Side-chain swaps in a nanobody against a DUF3077 domain-containing protein

The target is a DUF3077 domain-containing protein from Pseudomonadota.

Target sequence: MNQTQRTPSKIFFIAPETDNRTLLEYACESLASANVMASDFARYLQGSQCNTMLGIQQSIMLGELAVNRVLDNLDPPA

Starting nanobody, numbered sequentially along the chain: QVQLQESGGGLVMTGGSLRLSCAVSGRTSTVKTVAWFRQAPGKEREFVSGMMLSLETTYSADSVKDRFTISRDKTKNTVYLQMNSLKPEDTAVYYCAARRRFSSDGYTSPDEYDYWGQGTQVTVSS

Folding the sequences together gives this model.
């Protein structure tokens, strides 16, 4: 699978034998990517729309931070 | 623990192309993000393009996103920056940098990157 772009019409599969560390990396990367997009989009919003998008972004960031903590626990720093 | 080595820089005419390589060695499994930064004389390092390595999600600065493409050869632990339609303002030392995290916070900030290469000079002549 040579997929380097994210488009709305694509379908992704996770192989059944994928280990937990790899699954967490996928989740963390997906959350980080979503956070970047949310932050970029919020720059064009005003008032209550901006507040709602920033709230969504903060929820994504919390997920990203939690998964990063689990990954750190699995791969302790030097 | 992680070493980065850039190559592929040089002199090129306006409108030309170059491909930079960043070979990653050492404890490569700890590297989660690789990015390219550049620094022109008298200026601060600025983000160019980056890739988070598990799904190969990429992002680029607005000034280069239609001209530069970041890619990866997983079998060689090498990340590439294909630079097309080069302009004199692209002249800089290009640095490869690596980060141990998948994080959206500070992804364009040099201070958030753990490992750096020594840089490769790109010069675009008129």
């Amino acid at each position: 699978m040579n997929q380097t772009q994210r488009t709305p019409s694509k379908i992704f599969f996770i192989a059944p034998e994928t280990d937990n560390r790899t699954l967490l990396e996928y989740a963390c990367e997906s959350l980080a990517s979503a956070n970047v997009m949310a932050s970029d989009f919020a720059r064009y919003l005003q008032g209550s729309q901006c507040n709602t998008m920033l709230g969504i972004q903060q929820s994504i960031m919390l997920g990203e931070l939690a998964v990063n903590r689990v990954l750190d626990n699995l791969d302790p720093p030097a | 623990q992680v070493q980065l080595q850039e190559s592929g820089g040089g002199l090129v005419m306006t409108g030309g192309s170059l491909r930079l390589s960043c070979a990653v060695s050492g404890r490569t499994s700890t590297v989660k993000t690789v990015a390219w930064f550049r620094q022109a004389p008298g200026k601060e390092r600025e983000f160019v393009s980056g890739m988070m390595l598990s799904l190969e999600t990429t992002y680029s600065a607005d000034s280069v996103k239609d001209r530069f493409t970041i890619s990866r050869d997983k079998t060689k632990n090498t990340v590439y920056l294909q630079m097309n339609s080069l302009k004199p303002e692209d002249t800089a030392v290009y640095y490869c940098a690596a980060r141990r995290r998948f994080s959206s916070d500070g992804y364009t900030s040099p201070d958030e990157y753990d490992y750096w290469g020594q840089g490769t000079q790109v010069t675009v002549s008129s």

All structures and binding outcomes here are computed predictions, not measurements.

1. Problem: What happens with isoleucine in place of the binder's Ser29, in CDR1? Solution: The modelled interaction stays about the same, and the parent sequence is kept. Serine only grazes target Arg21, and isoleucine finds no lasting partner, so its added hydrophobic surface seems to go unused.

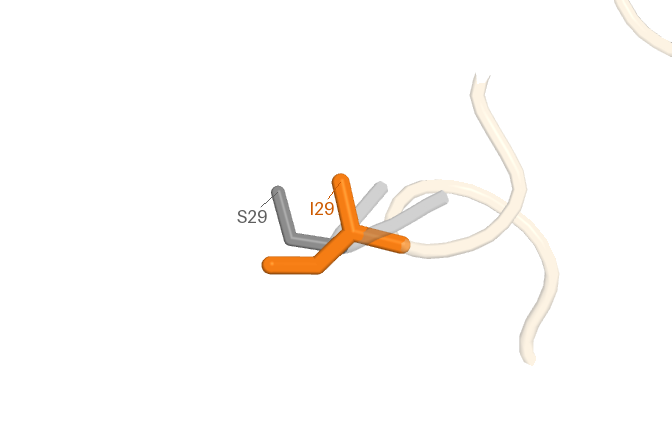
Isoleucine (orange) in place of binder Ser29 (gray); target residues, blue in close-ups, are too distant to appear. These views use one predicted model apiece and draw its polar contacts as dashes; the discussion ignores those that don't recur across predictions.

2. Problem: How does the binder fare with asparagine in place of Met52 in CDR2 and leucine in place of Ser103 in CDR3? Solution: The modelled interaction gets weaker, so neither swap is kept. Met52 rests against target Glu29, Ala32 and Ser33, while Ser103 hydrogen-bonds to target Glu64. The variant cannot be placed reliably. Shorter, polar asparagine may pack poorly, and leucine has no hydroxyl to donate a hydrogen bond.

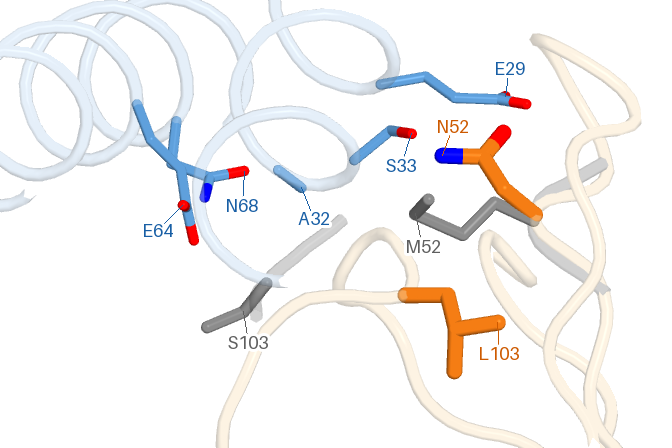
Asparagine in place of Met52 and leucine in place of Ser103, overlaid on the parent pose near target Glu29, Ala32 and Glu64.

3. Problem: What follows from threonine in place of both Leu55 and Ser103, in the binder's CDR2 and CDR3? Solution: The modelled interaction weakens, and the parent sequence stands. Leu55 lies against target Tyr26 and Glu29, with a backbone hydrogen bond to the latter. The new pose is uncertain. Threonine offers less hydrophobic reach than leucine, and its branch might disturb the bond from position 103 to target Glu64.

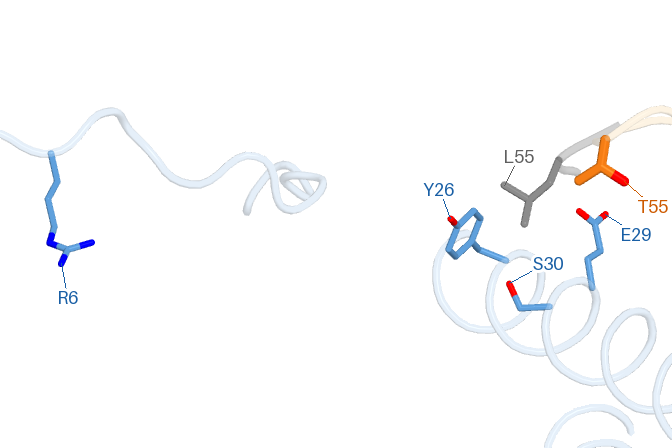
Threonine in place of binder Leu55, near target Tyr26, Glu29 and Ser30.

4. Problem: Suppose the binder has glycine in place of Glu56 in CDR2 and arginine in place of Tyr107 in CDR3. What results? Solution: The modelled interaction is essentially unchanged, and the swaps are not adopted. Glycine preserves the backbone hydrogen bond to target Glu29, which needs no binder side chain. Arginine leans on target Val36 as tyrosine does, perhaps through its hydrocarbon stem.

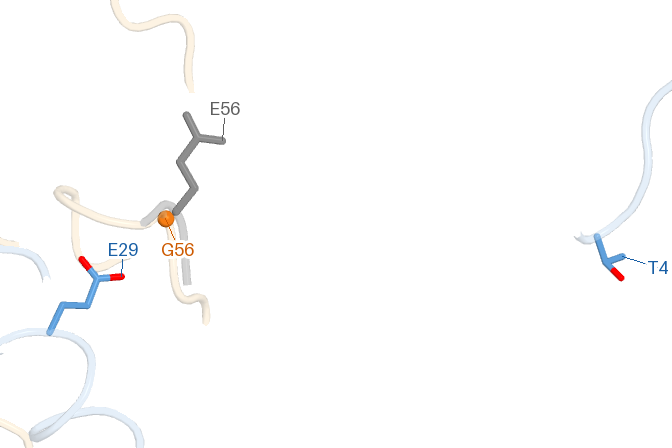
Glycine in place of binder Glu56, with target Thr4 and Glu29.

5. Problem: What about histidine in place of Lys32 and leucine in place of Arg101, in the binder's CDR1 and CDR3? Solution: This variant has a weaker modelled interaction and is dropped. In the parent sequence, Lys32 forms a salt bridge with target Glu25, despite sitting near the target's positive Arg21, and Arg101 pairs with target Asp72. No dependable pose emerges. Losing positive charge opposite these acids is a plausible cause, but neither swap is isolated.

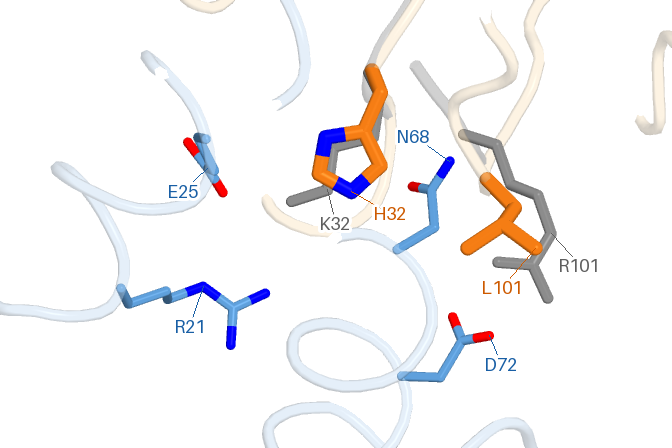
Histidine in place of Lys32 and leucine in place of Arg101, overlaid on the parent pose near target Arg21, Glu25 and Asp72.

6. Problem: The binder takes serine in place of Met52, threonine in place of Ser54 and glycine in place of Asp105. How does it respond? Solution: The modelled interaction becomes weaker, and the parent sequence remains. Ser54, in CDR2, contacts target Tyr26 and bonds through its backbone to target Glu29; Asp105, in CDR3, just brushes target Glu64. The new contacts are unresolved. Serine may be too small to reproduce methionine's packing, though any of the swaps could contribute.

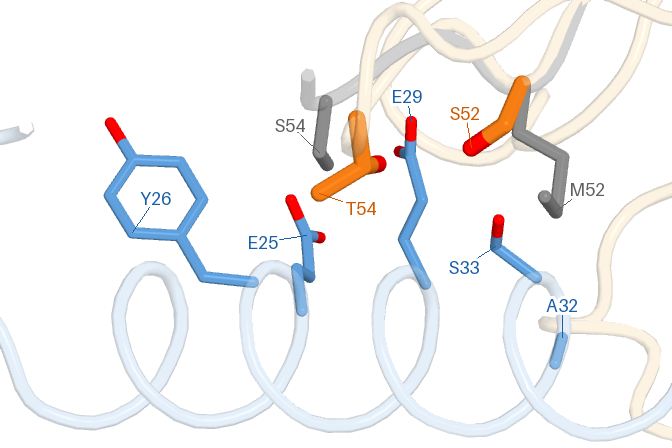
Serine in place of Met52 and threonine in place of Ser54, overlaid on the parent pose near target Tyr26, Glu29 and Ala32.

7. Problem: What is the effect of tryptophan in place of Phe102 and valine in place of Tyr107, both in the binder's CDR3? Solution: The pair weakens the modelled interaction and is discarded. Phe102 nestles among target Glu25, Cys28, Glu29 and Leu71, with a backbone hydrogen bond to target Asn68. The variant has no trustworthy pose, but tryptophan may be too bulky for that space, and valine too short to reach target Val36.

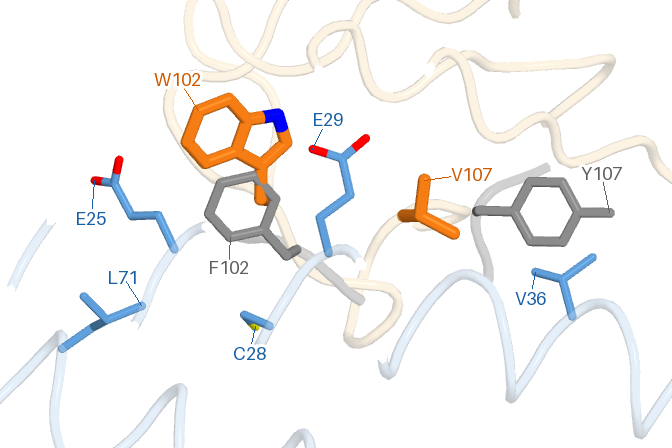
Tryptophan in place of binder Phe102 and valine in place of Tyr107, near target Cys28, Val36 and Leu71.

8. Problem: How do glutamine in place of Glu56 and histidine in place of Phe102 affect the binder? Solution: The modelled interaction gets weaker, and both are set aside. The binder's placement becomes unclear. Glutamine could in principle retain the backbone bond to target Glu29, so suspicion falls on histidine, whose smaller, polar ring may suit target Cys28 and Leu71 less well.

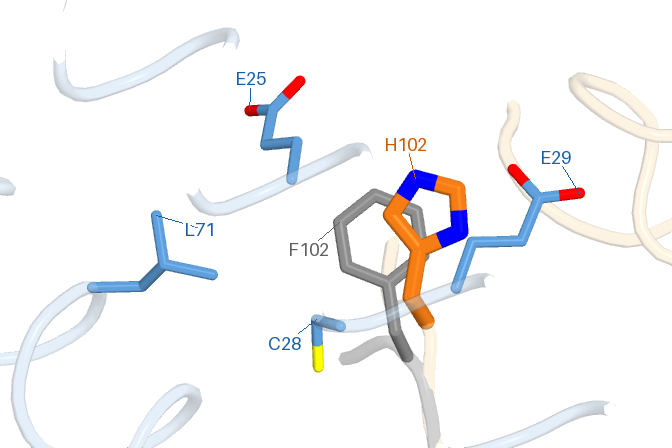
Histidine in place of binder Phe102, among target Glu25, Cys28, Glu29 and Leu71.

9. Problem: What if the binder carries asparagine in place of Ser29, methionine in place of Leu55 and leucine in place of Phe102? Solution: A weaker modelled interaction results, leaving the parent sequence as it is. No pose is convincing. Ser29 has little contact to lose, but flexible methionine may fit target Tyr26 differently, and leucine lacks the flat ring that meets target Cys28 and Leu71. Hydrophobicity alone may not suffice.

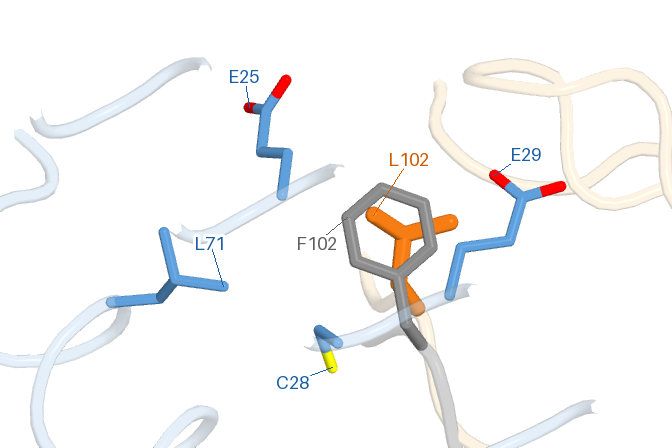
Leucine in place of binder Phe102, among target Glu25, Cys28, Glu29 and Leu71.

10. Problem: What comes of isoleucine in place of Met52 and tyrosine in place of Ser54, in the binder's CDR2? Solution: The modelled interaction weakens, and the variant is dropped. Both original residues touch target Glu29. Branched isoleucine or the large ring at position 54 could crowd this close approach, although the new geometry is too uncertain to tell.

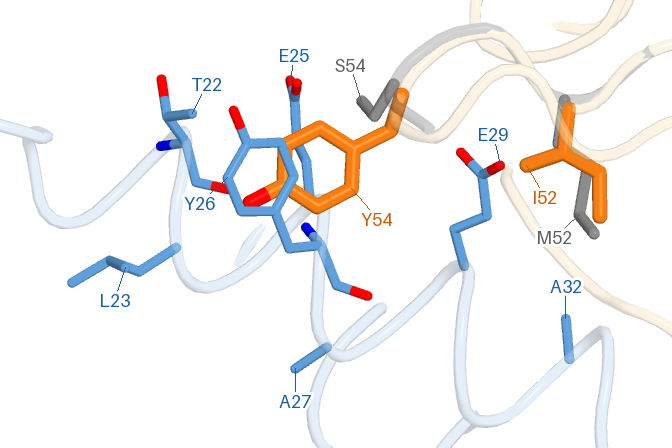
Isoleucine in place of Met52 and tyrosine in place of Ser54, overlaid on the parent pose near target Glu25, Tyr26 and Glu29.

11. Problem: How does the binder fare with glycine in place of Glu56 and threonine in place of Asp105? Solution: The modelled interaction gets stronger, and this variant becomes the parent sequence. Gly56 keeps the backbone bond to target Glu29, while position 105 trades a faint contact with target Glu64 for one with target Met61. These contacts explain little. Shedding negative charge near an acidic surface may help, though Gly56 brings no net gain alongside Arg107 in variant 4.

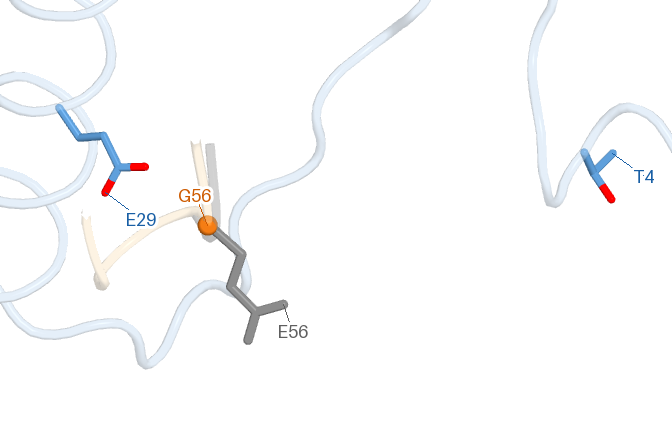
Glycine in place of binder Glu56, beside target Thr4 and Glu29.

12. Problem: The binder's CDR2 receives arginine in place of Met52, valine in place of Leu55 and tyrosine in place of Gly56. What happens? Solution: The modelled interaction gets far weaker, and none is kept. All the original residues meet target Glu29 through packing or backbone bonds, and the variant cannot be positioned with confidence. Adding charge at 52, shortening 55 and restricting the backbone at 56 may together upset the loop's fit.

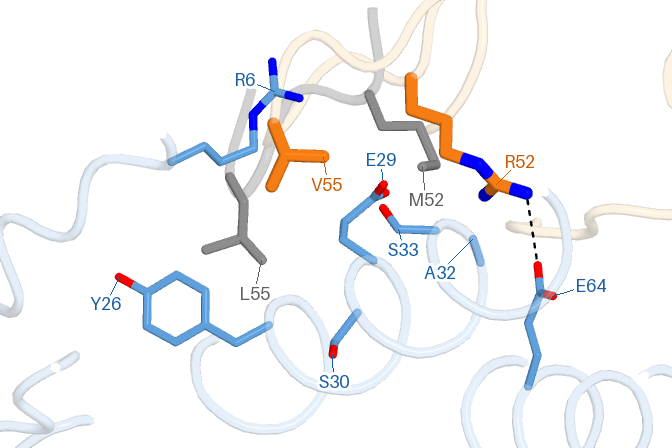
Arginine in place of binder Met52 and valine in place of Leu55, near target Tyr26, Glu29, Ala32 and Ser33.

13. Problem: What does tyrosine in place of the binder's Met52 do alone? Solution: It makes the modelled interaction stronger and joins the parent sequence. Like methionine, tyrosine covers target Glu29, Ala32 and Ser33, and its broad, rigid ring may lie more snugly on that helix. Elsewhere, binder Asp62 gains a salt bridge to target Arg43, while packing is lost between binder Thr57 and target Glu29 and between binder Phe102 and target Leu71.

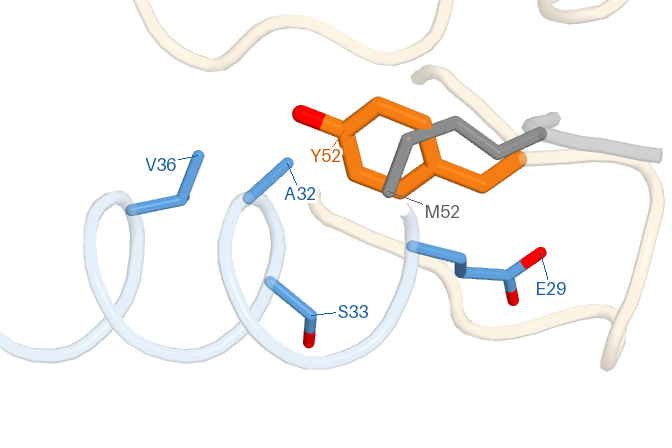
Tyrosine in place of binder Met52, with target Glu29, Ala32, Ser33 and Val36.

14. Problem: What follows when the binder has alanine in place of Ser54, asparagine in place of Thr57 and lysine in place of Arg101? Solution: The modelled interaction strengthens, and all are carried forward. In CDR2, Ala54 touches target Tyr26 as well as Glu25, which serine already reaches. Asn57 adds packing against target Glu29 and Ser33, and both positions retain their hydrogen bonds to Glu29. Lys101 loses the salt bridge to target Asp72. Binder Tyr59 gains packing and a hydrogen bond with target Asp40, though binder Asp62 also nears that like charge. A closer CDR2 fit may outweigh the costs, but no single swap can be credited.

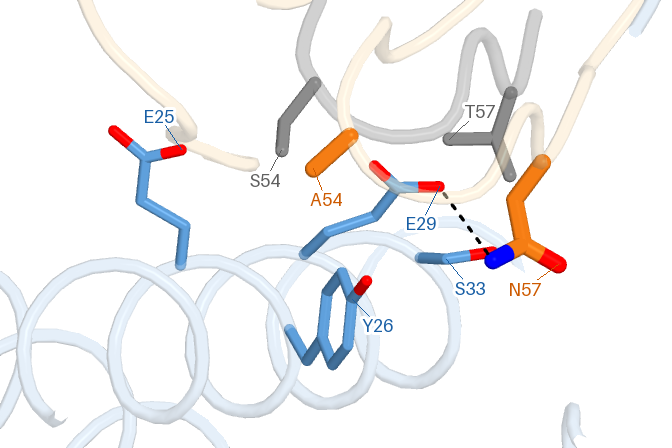
Alanine in place of binder Ser54 and asparagine in place of Thr57, with target Glu25, Tyr26, Glu29 and Ser33.

15. Problem: What is the effect of glutamate in place of Leu53, in the binder's CDR2? Solution: The modelled interaction becomes weaker, so leucine stays. Either residue only skims target Glu29, and the contacts do not explain the difference. Leucine may support the loop's shape, or the acidic surface may repel glutamate.

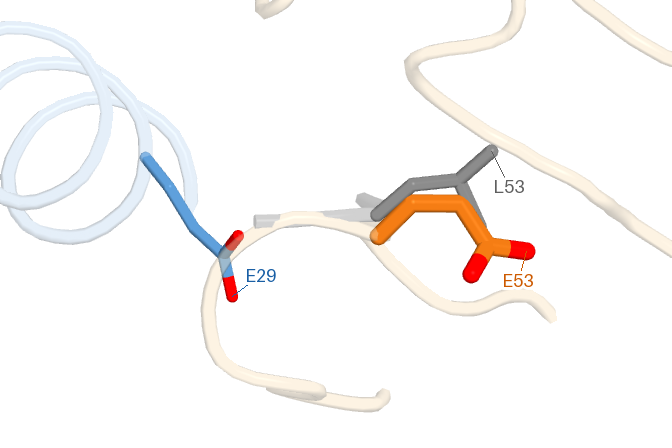
Glutamate in place of binder Leu53, near target Glu29.

16. Problem: What about threonine in place of the binder's Leu53, with aspartate in place of its Ser103? Solution: Together they weaken the modelled interaction and are rejected. Position 53 still hardly meets target Glu29. Asp103 replaces a hydrogen bond to target Glu64 with a close encounter between negative charges, a likely penalty, though Thr53 may contribute. Binder Tyr59 and Asp62 also lose their contacts with target Asp40.

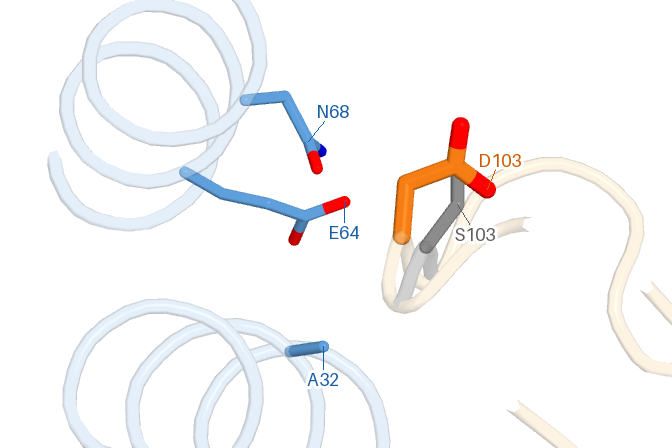
Aspartate in place of binder Ser103, with target Ala32, Glu64 and Asn68.

17. Problem: How do glycine in place of Arg99 and isoleucine in place of Ser109, in CDR3, affect the binder? Solution: The modelled interaction gets stronger, and both swaps are kept. Neither position has a persistent target contact before or after, so the effect may come through loop shape. Binder Ser29 gains a backbone hydrogen bond to target Arg21, and binder Thr30 and Lys32 settle against target Pro76 and Glu25, respectively. Binder Tyr59 releases target Asp40, and binder Asp62 loses a hydrogen bond to target Tyr44.

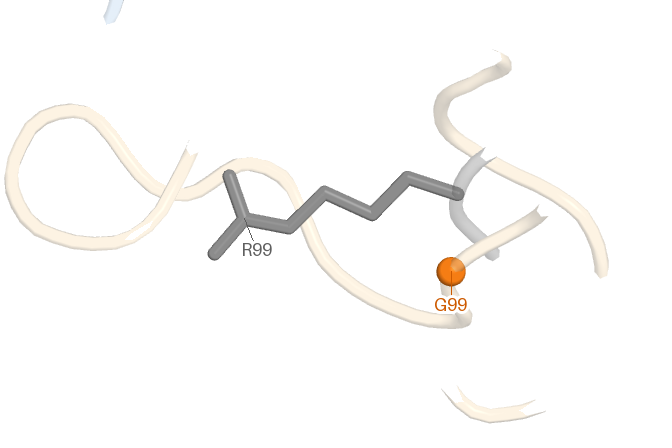
Glycine in place of binder Arg99, with no target residue near enough to draw.

Variant 17 is the best design overall: QVQLQESGGGLVMTGGSLRLSCAVSGRTSTVKTVAWFRQAPGKEREFVSGMYLALGNTYSADSVKDRFTISRDKTKNTVYLQMNSLKPEDTAVYYCAAGRKFSSTGYTIPDEYDYWGQGTQVTVSS

It carries Tyr52, Ala54, Gly56, Asn57, Gly99, Lys101, Thr105 and Ile109. Its modelled interaction is far stronger than the starting nanobody's, although the interface is predicted with only moderate confidence.

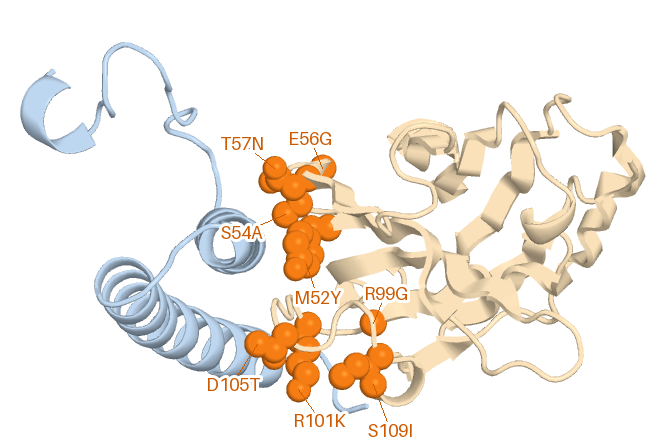
The final complex, with the target pale blue, the binder pale orange and side chains that differ from the start as orange spheres.

The predictions favor a binder whose CDR2 grips target Glu29 with backbone hydrogen bonds from positions 54 to 57. Tyrosine at binder position 52, over target Ala32 and Ser33, is the only gain traced to a single swap. The favored loop also has small residues at 54 and 56, leucine at 53 and 55, and a hydrogen-bonding side chain at 57.

In the binder's CDR3, the predictions favor keeping Phe102 against target Cys28 and Leu71, and Ser104, never varied, hydrogen-bonded to target Asn35 and Glu64. Binder position 107 seems to need a side chain long enough to reach target Val36. In CDR1, positive Lys32 pairs with target Glu25 and Asp75, whereas the salt bridge from binder position 101 appears dispensable.

The predictions argue against adding acids at binder positions 53 and 103, near the target's glutamates. Replacing the binder's Phe102, Leu55 or Ser103, or enlarging its residue 54, also accompanies weaker modelled interactions, though those swaps are tested only in combination with others.